Nanobody design against a Sporosarcina DnaJ homologue subfamily C member 28 conserved domain-containing protein

Target sequence: MENLKGFGKPLPKEYFSGDTFQHFQRIAKDAGYKPHWLKLQHEIFALVQKIDEDSLNEERAELEKRVETVNEKIAEHNKHCPPPMLKGRISLETLDRAKEIWK

Starting nanobody, numbered sequentially along the chain: DVQLQESGGGSVQAGGSLTLSCTASGLTPSPYLMGWYRQAPGKERELIATILTPRVIDYKDSVQGRFIITRDNTGDNTKSTVTLQMNRLKPEDTAVYYCNTANLDTMLMTWGQGTRVTVSS

Predicted complex (target, then binder):
């Protein structure tokens, strides 16, 4: 029978990402399991959301202080996460993108 | 390092059944998500079933109700065997089936060599 292209080829080890990562988050939630770096990710997401919610009611200087506190927590996340989960700092100008990245 | 041994593939007529088996060894104390992916010719690899515990199981819609994934850990916690019982097979199920483990602490996935399943009409 015609051999299927790529049939039976070994696949390399890899970090999960993309759709696999979304599946991981759902499974971890269902099982009640969170690695430390994932706990930090969820904490950072909540803080970013709160800064965004409060942005109409606070002075920019106070929002900037809160952003710096989040960026300190991001540095902590990056010390513990697997390499594919390294993520950059945030700013008030990037909150919408930050909510997607840290979600 | 995690190593996977797969077995159980082969050829079967439509409507038939096959059982795939995969034993993972070299497991560490981390939780491992185990499962099966498949790749048909010209298509992308797709996730079809995963199991973390007997209570945490997930299936792709197209195999729900036909495929059953189960898992048995050995007493020494360094090995785990995952079984995929495939029932009411269709020609569309023809693919290379890959066993997979995913370490939930490190995000590292390990793949089997694949086992061929051919379903004839």
């Amino acid at each position: 029978m015609e051999n299927l292209k790529g049939f039976g080829k070994p696949l390399p080890k890899e970090y999960f990402s993309g759709d696999t990562f979304q599946h991981f988050q759902r499974i971890a939630k269902d099982a009640g399991y969170k690695p430390h770096w994932l706990k930090l990710q969820h904490e950072i997401f909540a803080l970013v959301q709160k800064i965004d919610e409060d942005s109409l009611n606070e002075e920019r200087a106070e929002l900037e202080k809160r952003v710096e506190t989040v960026n300190e927590k991001i540095a902590e996340h990056n010390k513990h996460c697997p390499p594919p989960m390294l993520k950059g700092r945030i700013s008030l100008e990037t909150l919408d993108r930050a909510k997607e990245i840290w979600k | 390092d995690v190593q996977l041994q797969e077995s159980g593939g082969g050829s079967v007529q439509a409507g038939g059944s096959l059982t795939l088996s995969c034993t993972a060894s070299g497991l560490t104390p981390s939780p491992y998500l185990m499962g099966w992916y498949r790749q048909a010719p010209g298509k992308e690899r797709e996730l079809i079933a995963t199991i973390l515990t007997p209570r945490v199981i997930d299936y792709k819609d197209s195999v729900q109700g036909r495929f059953i994934i189960t898992r048995d850990n050995t007493g020494d916690n360094t090995k785990s065997t995952v079984t995929l019982q495939m029932n009411r097979l269709k020609p569309e199920d023809t693919a290379v089936y890959y066993c997979n483990t995913a370490n939930l602490d490190t995000m590292l996935m390990t793949w089997g060599q694949g086992t061929r399943v051919t379903v004839s009409s």

All structures and binding outcomes here are computed predictions, not measurements.

Variant 1. T110D replaces the binder's CDR3 Thr110, which only grazes the target's Lys13. The mutation is predicted to be helpful. Asp110 rests against Lys13 and forms a salt bridge with it, so charge pairing is the likely reason, although contacts also shift around the target's His23, Phe24 and Ile27. This variant becomes the parent.

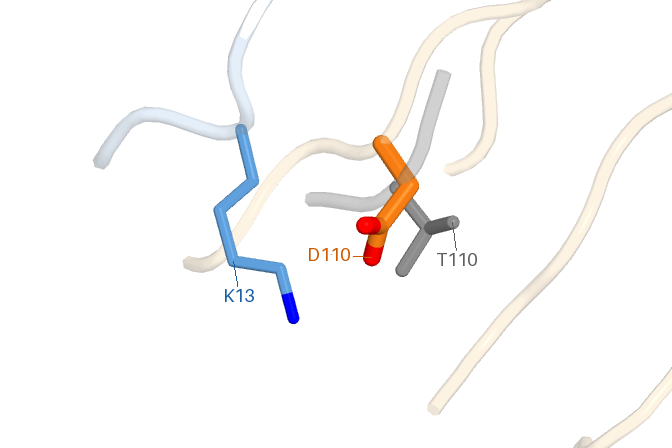
T110D beside target Lys13, with the old side chain gray, the new one orange and target residues blue. These views use one predicted model apiece and draw its polar contacts as dashes; only those that persist from model to model count as bonds in the text.

Variant 2. L108I/D110R changes CDR3 Leu108, which lies against the target's Tyr15, and Asp110, the partner of target Lys13. The result is a predicted loss. Ile108 still meets Tyr15, but Arg110 finds no lasting contact. Trading a salt bridge for like charges is a plausible cause, though the isoleucine may contribute.

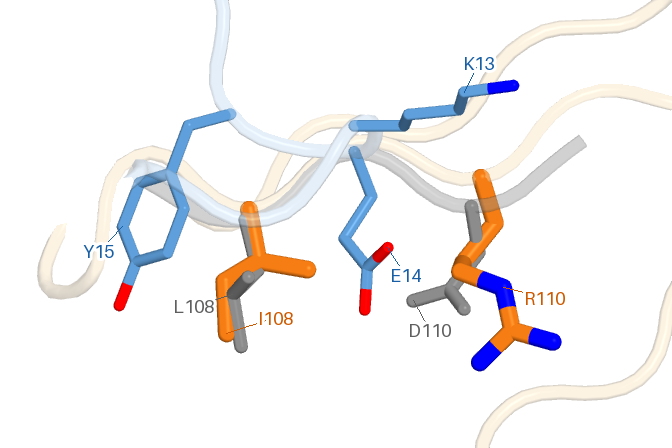
L108I/D110R with target Lys13, Glu14 and Tyr15.

Variant 3. L108N puts a polar amide in place of the leucine that touches the target's Tyr15. It is predicted to be very damaging, and no reliable bound arrangement emerges. There are no new contacts to interpret, but the tyrosine ring probably needs a nonpolar neighbor.

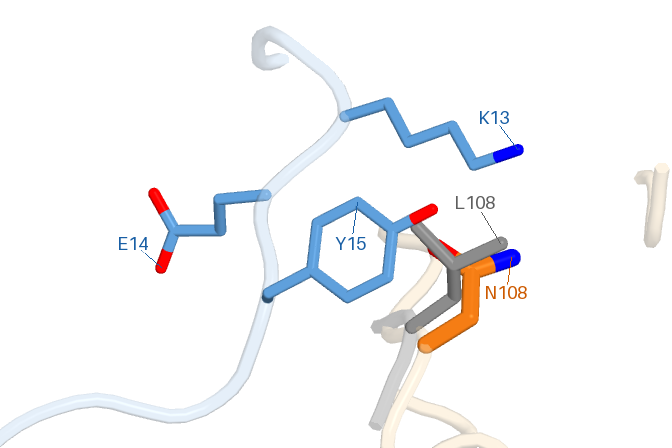
L108N with target Lys13, Glu14 and Tyr15.

Variant 4. M109R alters CDR3 Met109, which contacts the target's Glu14 and Phe16 and shares a backbone hydrogen bond with Glu14. This variant is expected to be a much weaker binder, and its placement on the target is uncertain. Despite the nearby glutamate, burying a charge beside Phe16 is probably costly.

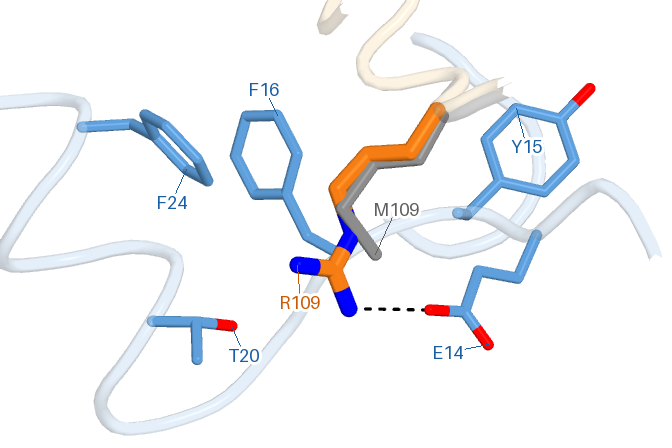
M109R with target Glu14, Tyr15, Phe16, Thr20 and Phe24.

Variant 5. L52F enlarges CDR2 Leu52, which hardly reaches the target's Ile27 and Ala31. The change is predicted to be advantageous. Phe52 settles against target Ala28, Ala31 and Tyr33, suggesting that the ring fills room left by the small alanines on this helix. The mutation joins T110D in the parent.

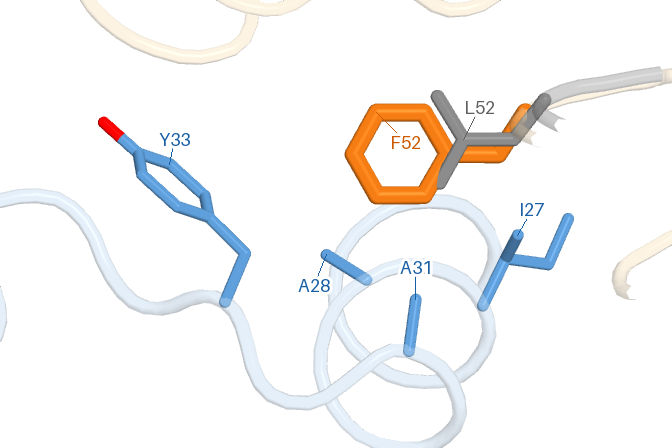
L52F with target Ile27, Ala28, Ala31 and Tyr33.

Variant 6. P31W replaces the binder's CDR1 Pro31, which sits against the target's Tyr33. A large loss is predicted. Trp31 still touches Tyr33, while binder Leu104 loses target Ala28. The contacts explain little of this, but the loop may depend on proline's compact, rigid ring.

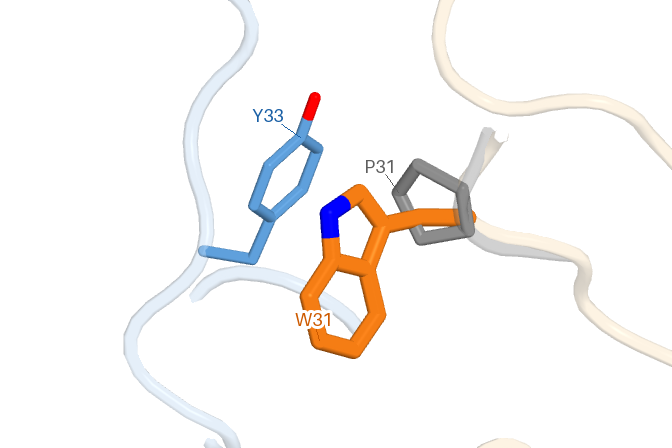
P31W beside target Tyr33.

Variant 7. M107L changes CDR3 Met107, which occupies a pocket formed by the target's Phe16, Phe21, Trp37, Pro82 and Met85 and makes a backbone hydrogen bond with Phe16. The mutation is predicted to be harmful. Leu107 keeps all these contacts, so they do not explain the result. Its branched end may fit the pocket less well.

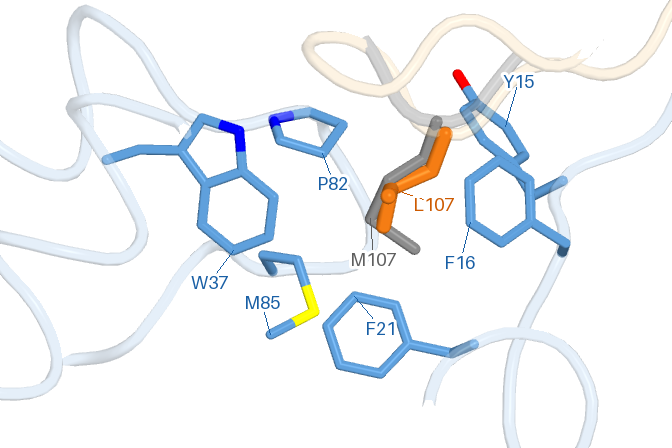
M107L among target Tyr15, Phe16, Phe21, Trp37, Pro82 and Met85.

Variant 8. D58N removes the charge from CDR2 Asp58, which forms a hydrogen bond with the target's His23. It is predicted to be strongly harmful. Asn58 touches His23 without that bond, and binder Thr50, Phe52 and Leu104 lose contacts with target Ile27 or Ala28. The carboxylate probably helps hold CDR2 in place near His23 and the target's positively charged Arg26.

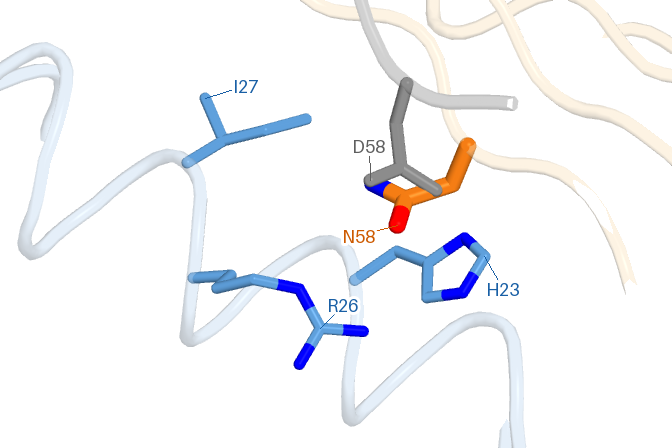
D58N with target His23, Arg26 and Ile27.

Variant 9. T50H/M107I changes CDR2 Thr50, which contacts the target's Ile27, along with Met107 in the hydrophobic pocket. The pair gives a large predicted loss. His50 gives up Ile27 for a hydrogen bond to target His23. Ile107 stays in the pocket, gaining target Tyr15 and Phe24 but losing Phe21, while binder Leu33 and Ala102 lose Phe24. The bulkier histidine may disturb packing on the helix, but the two effects cannot be separated.

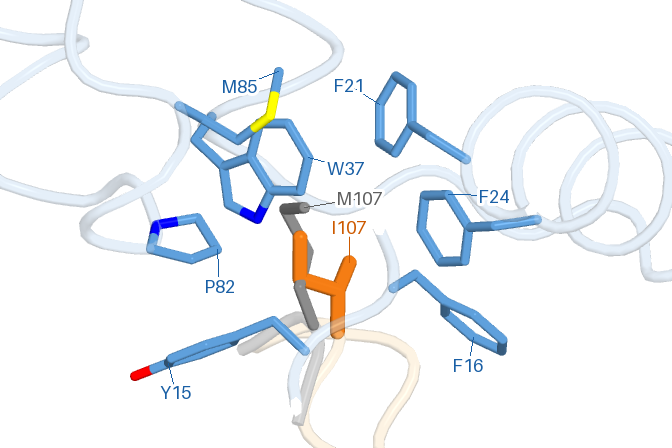
M107I with target Tyr15, Phe16, Phe21, Phe24, Trp37, Pro82 and Met85.

Variant 10. D105E lengthens CDR3 Asp105, which makes a hydrogen bond to the target's Tyr33 and a backbone hydrogen bond to Trp37. A weaker binder is expected. Glu105 retains the bond to Trp37 but loses the one to Tyr33, probably because the extra methylene moves the carboxylate out of position.

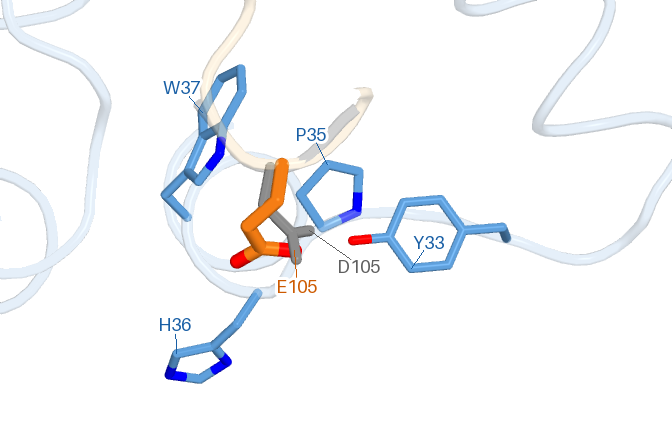
D105E with target Tyr33, Pro35, His36 and Trp37.

Variant 11. P31S/D58W replaces the binder's Pro31, next to target Tyr33, and Asp58, bonded to target His23. The combination is predicted to be damaging. Ser31 keeps the Tyr33 contact, and Trp58 lies against His23 and target Ile27 without the hydrogen bond. The loss is smaller than for D58N, so the added packing may partly compensate, though neither mutation is tested alone.

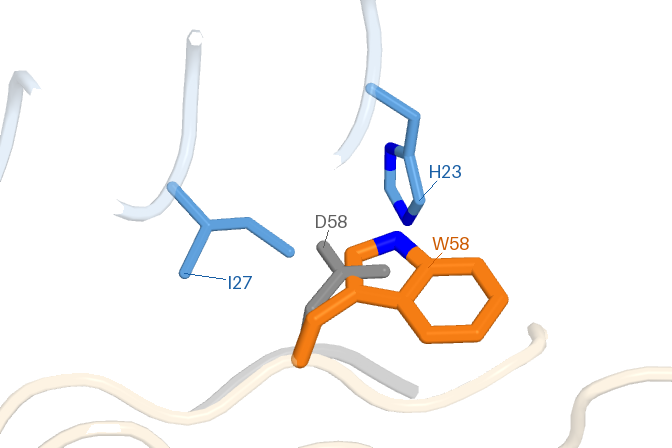
D58W with target His23 and Ile27.

Variant 12. M109T shortens the methionine that, in the current parent, contacts the target's Glu14, Phe16 and Phe24. It is predicted to be very harmful. Thr109 keeps the backbone bond and adds a hydrogen bond to the Glu14 backbone, but packs only against Phe16. Taken with M109R, this suggests that the site needs both length and nonpolar character.

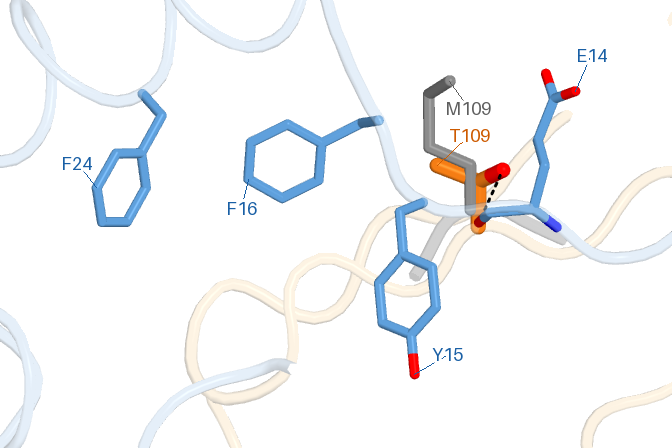
M109T with target Glu14, Tyr15, Phe16 and Phe24.

Variant 13. V56F/M107I changes CDR2 Val56, which touches the target's Ala31, and the pocket residue Met107. The outcome is a predicted gain. Phe56 covers target Asp30 as well as Ala31, and Ile107 keeps every contact of the methionine while adding target Tyr15. Broader packing at either site could be responsible. This result also points toward T50H as the trouble in variant 9, although M107I is never isolated. Both mutations enter the parent.

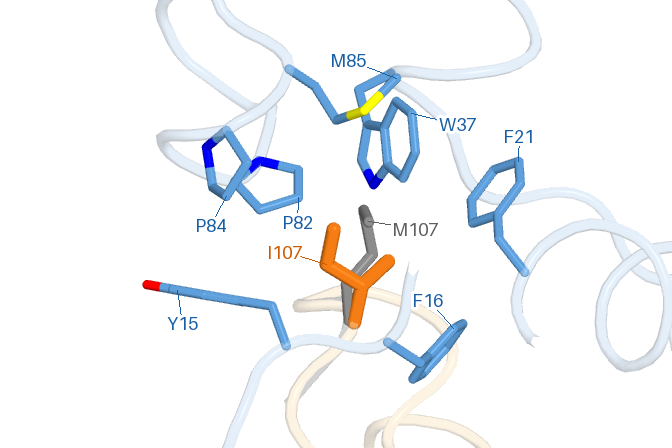
M107I among target Tyr15, Phe16, Phe21, Trp37, Pro82, Pro84 and Met85.

Variant 14. A102M/D105N alters CDR3 Ala102, which lies against the target's Phe16 and Phe24, and Asp105, bonded to target Tyr33 and Trp37. The variant is expected to bind much more weakly. Met102 contacts target Thr20 and Phe24 but no longer Phe16, while Asn105 preserves both hydrogen bonds. Crowding at position 102 is a reasonable explanation, but the lost charge at 105 could also matter.

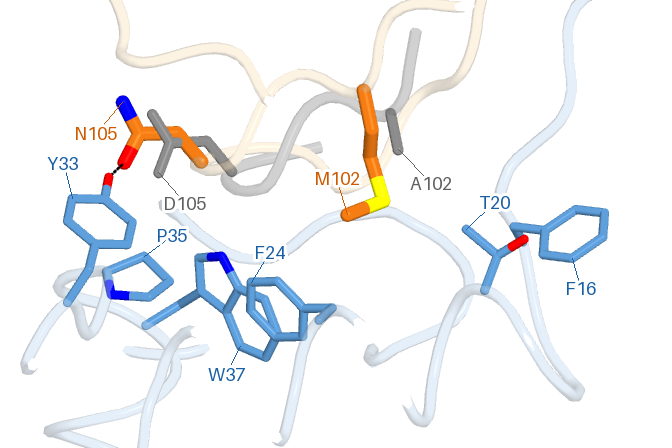
A102M/D105N with target Phe16, Thr20, Phe24, Tyr33, Pro35 and Trp37.

Variant 15. L33V trims the binder's CDR1 Leu33, which contacts the target's Phe24. The mutation is predicted to be harmful. Val33 still reaches Phe24, but binder Leu47 loses that ring and Asp58 loses its hydrogen bond to target His23. The shorter side chain may let the helix shift against the binder.

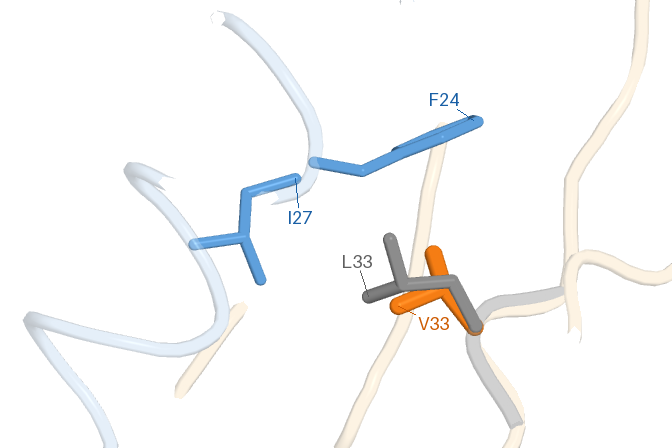
L33V with target Phe24 and Ile27.

Variant 16. P31A/L104A changes the binder's Pro31, against target Tyr33, and CDR3 Leu104, against target Ala28 and Tyr33. Together they are predicted to be highly damaging. Both alanines touch Tyr33, but position 104 loses Ala28, and binder Gly112 loses its backbone bond to target Leu11. Reduced nonpolar packing, a looser CDR1 or both may be responsible.

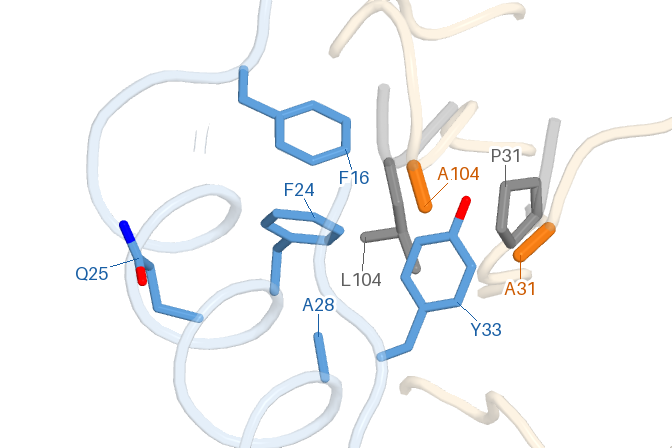
P31A/L104A with target Phe16, Phe24, Gln25, Ala28 and Tyr33.

The best design is variant 13, carrying L52F/V56F/M107I/T110D. It has a confidently modelled interface and is expected to be a much stronger binder than the starting nanobody.

Final sequence: DVQLQESGGGSVQAGGSLTLSCTASGLTPSPYLMGWYRQAPGKERELIATIFTPRFIDYKDSVQGRFIITRDNTGDNTKSTVTLQMNRLKPEDTAVYYCNTANLDTILMDWGQGTRVTVSS

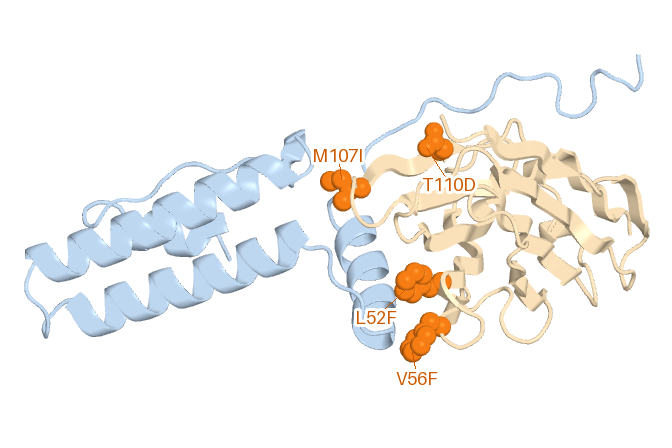
The final complex, with the target pale blue, the binder pale orange and side chains that differ from the start shown as orange spheres.

The predictions favor a binder whose CDR3 makes backbone hydrogen bonds to the target's Glu14 and Phe16 and presents nonpolar side chains around them. That means Ile or Met at 107 in the pocket beside target Phe21 and Trp37, Leu108 against target Tyr15, and Met109 against Phe16. Along the target helix, they favor an aromatic ring at binder position 52 over Ala28 and Ala31, with Phe56 a compatible neighbor, and Leu33 against Phe24. Binder Pro31, Thr50, Ala102 and Leu104 are best kept, though the last three are changed only in pairs.

Aspartate is the favored residue at binder positions 58, 105 and 110, facing the target's His23, Tyr33 and Lys13 respectively. The predictions argue against polar replacements at 108 or 109, leucine at 107, a longer acid at 105, a neutral residue at 58 and probably a positive charge at 110. An added hydrogen bond does not appear to repay the loss of nonpolar packing on this surface.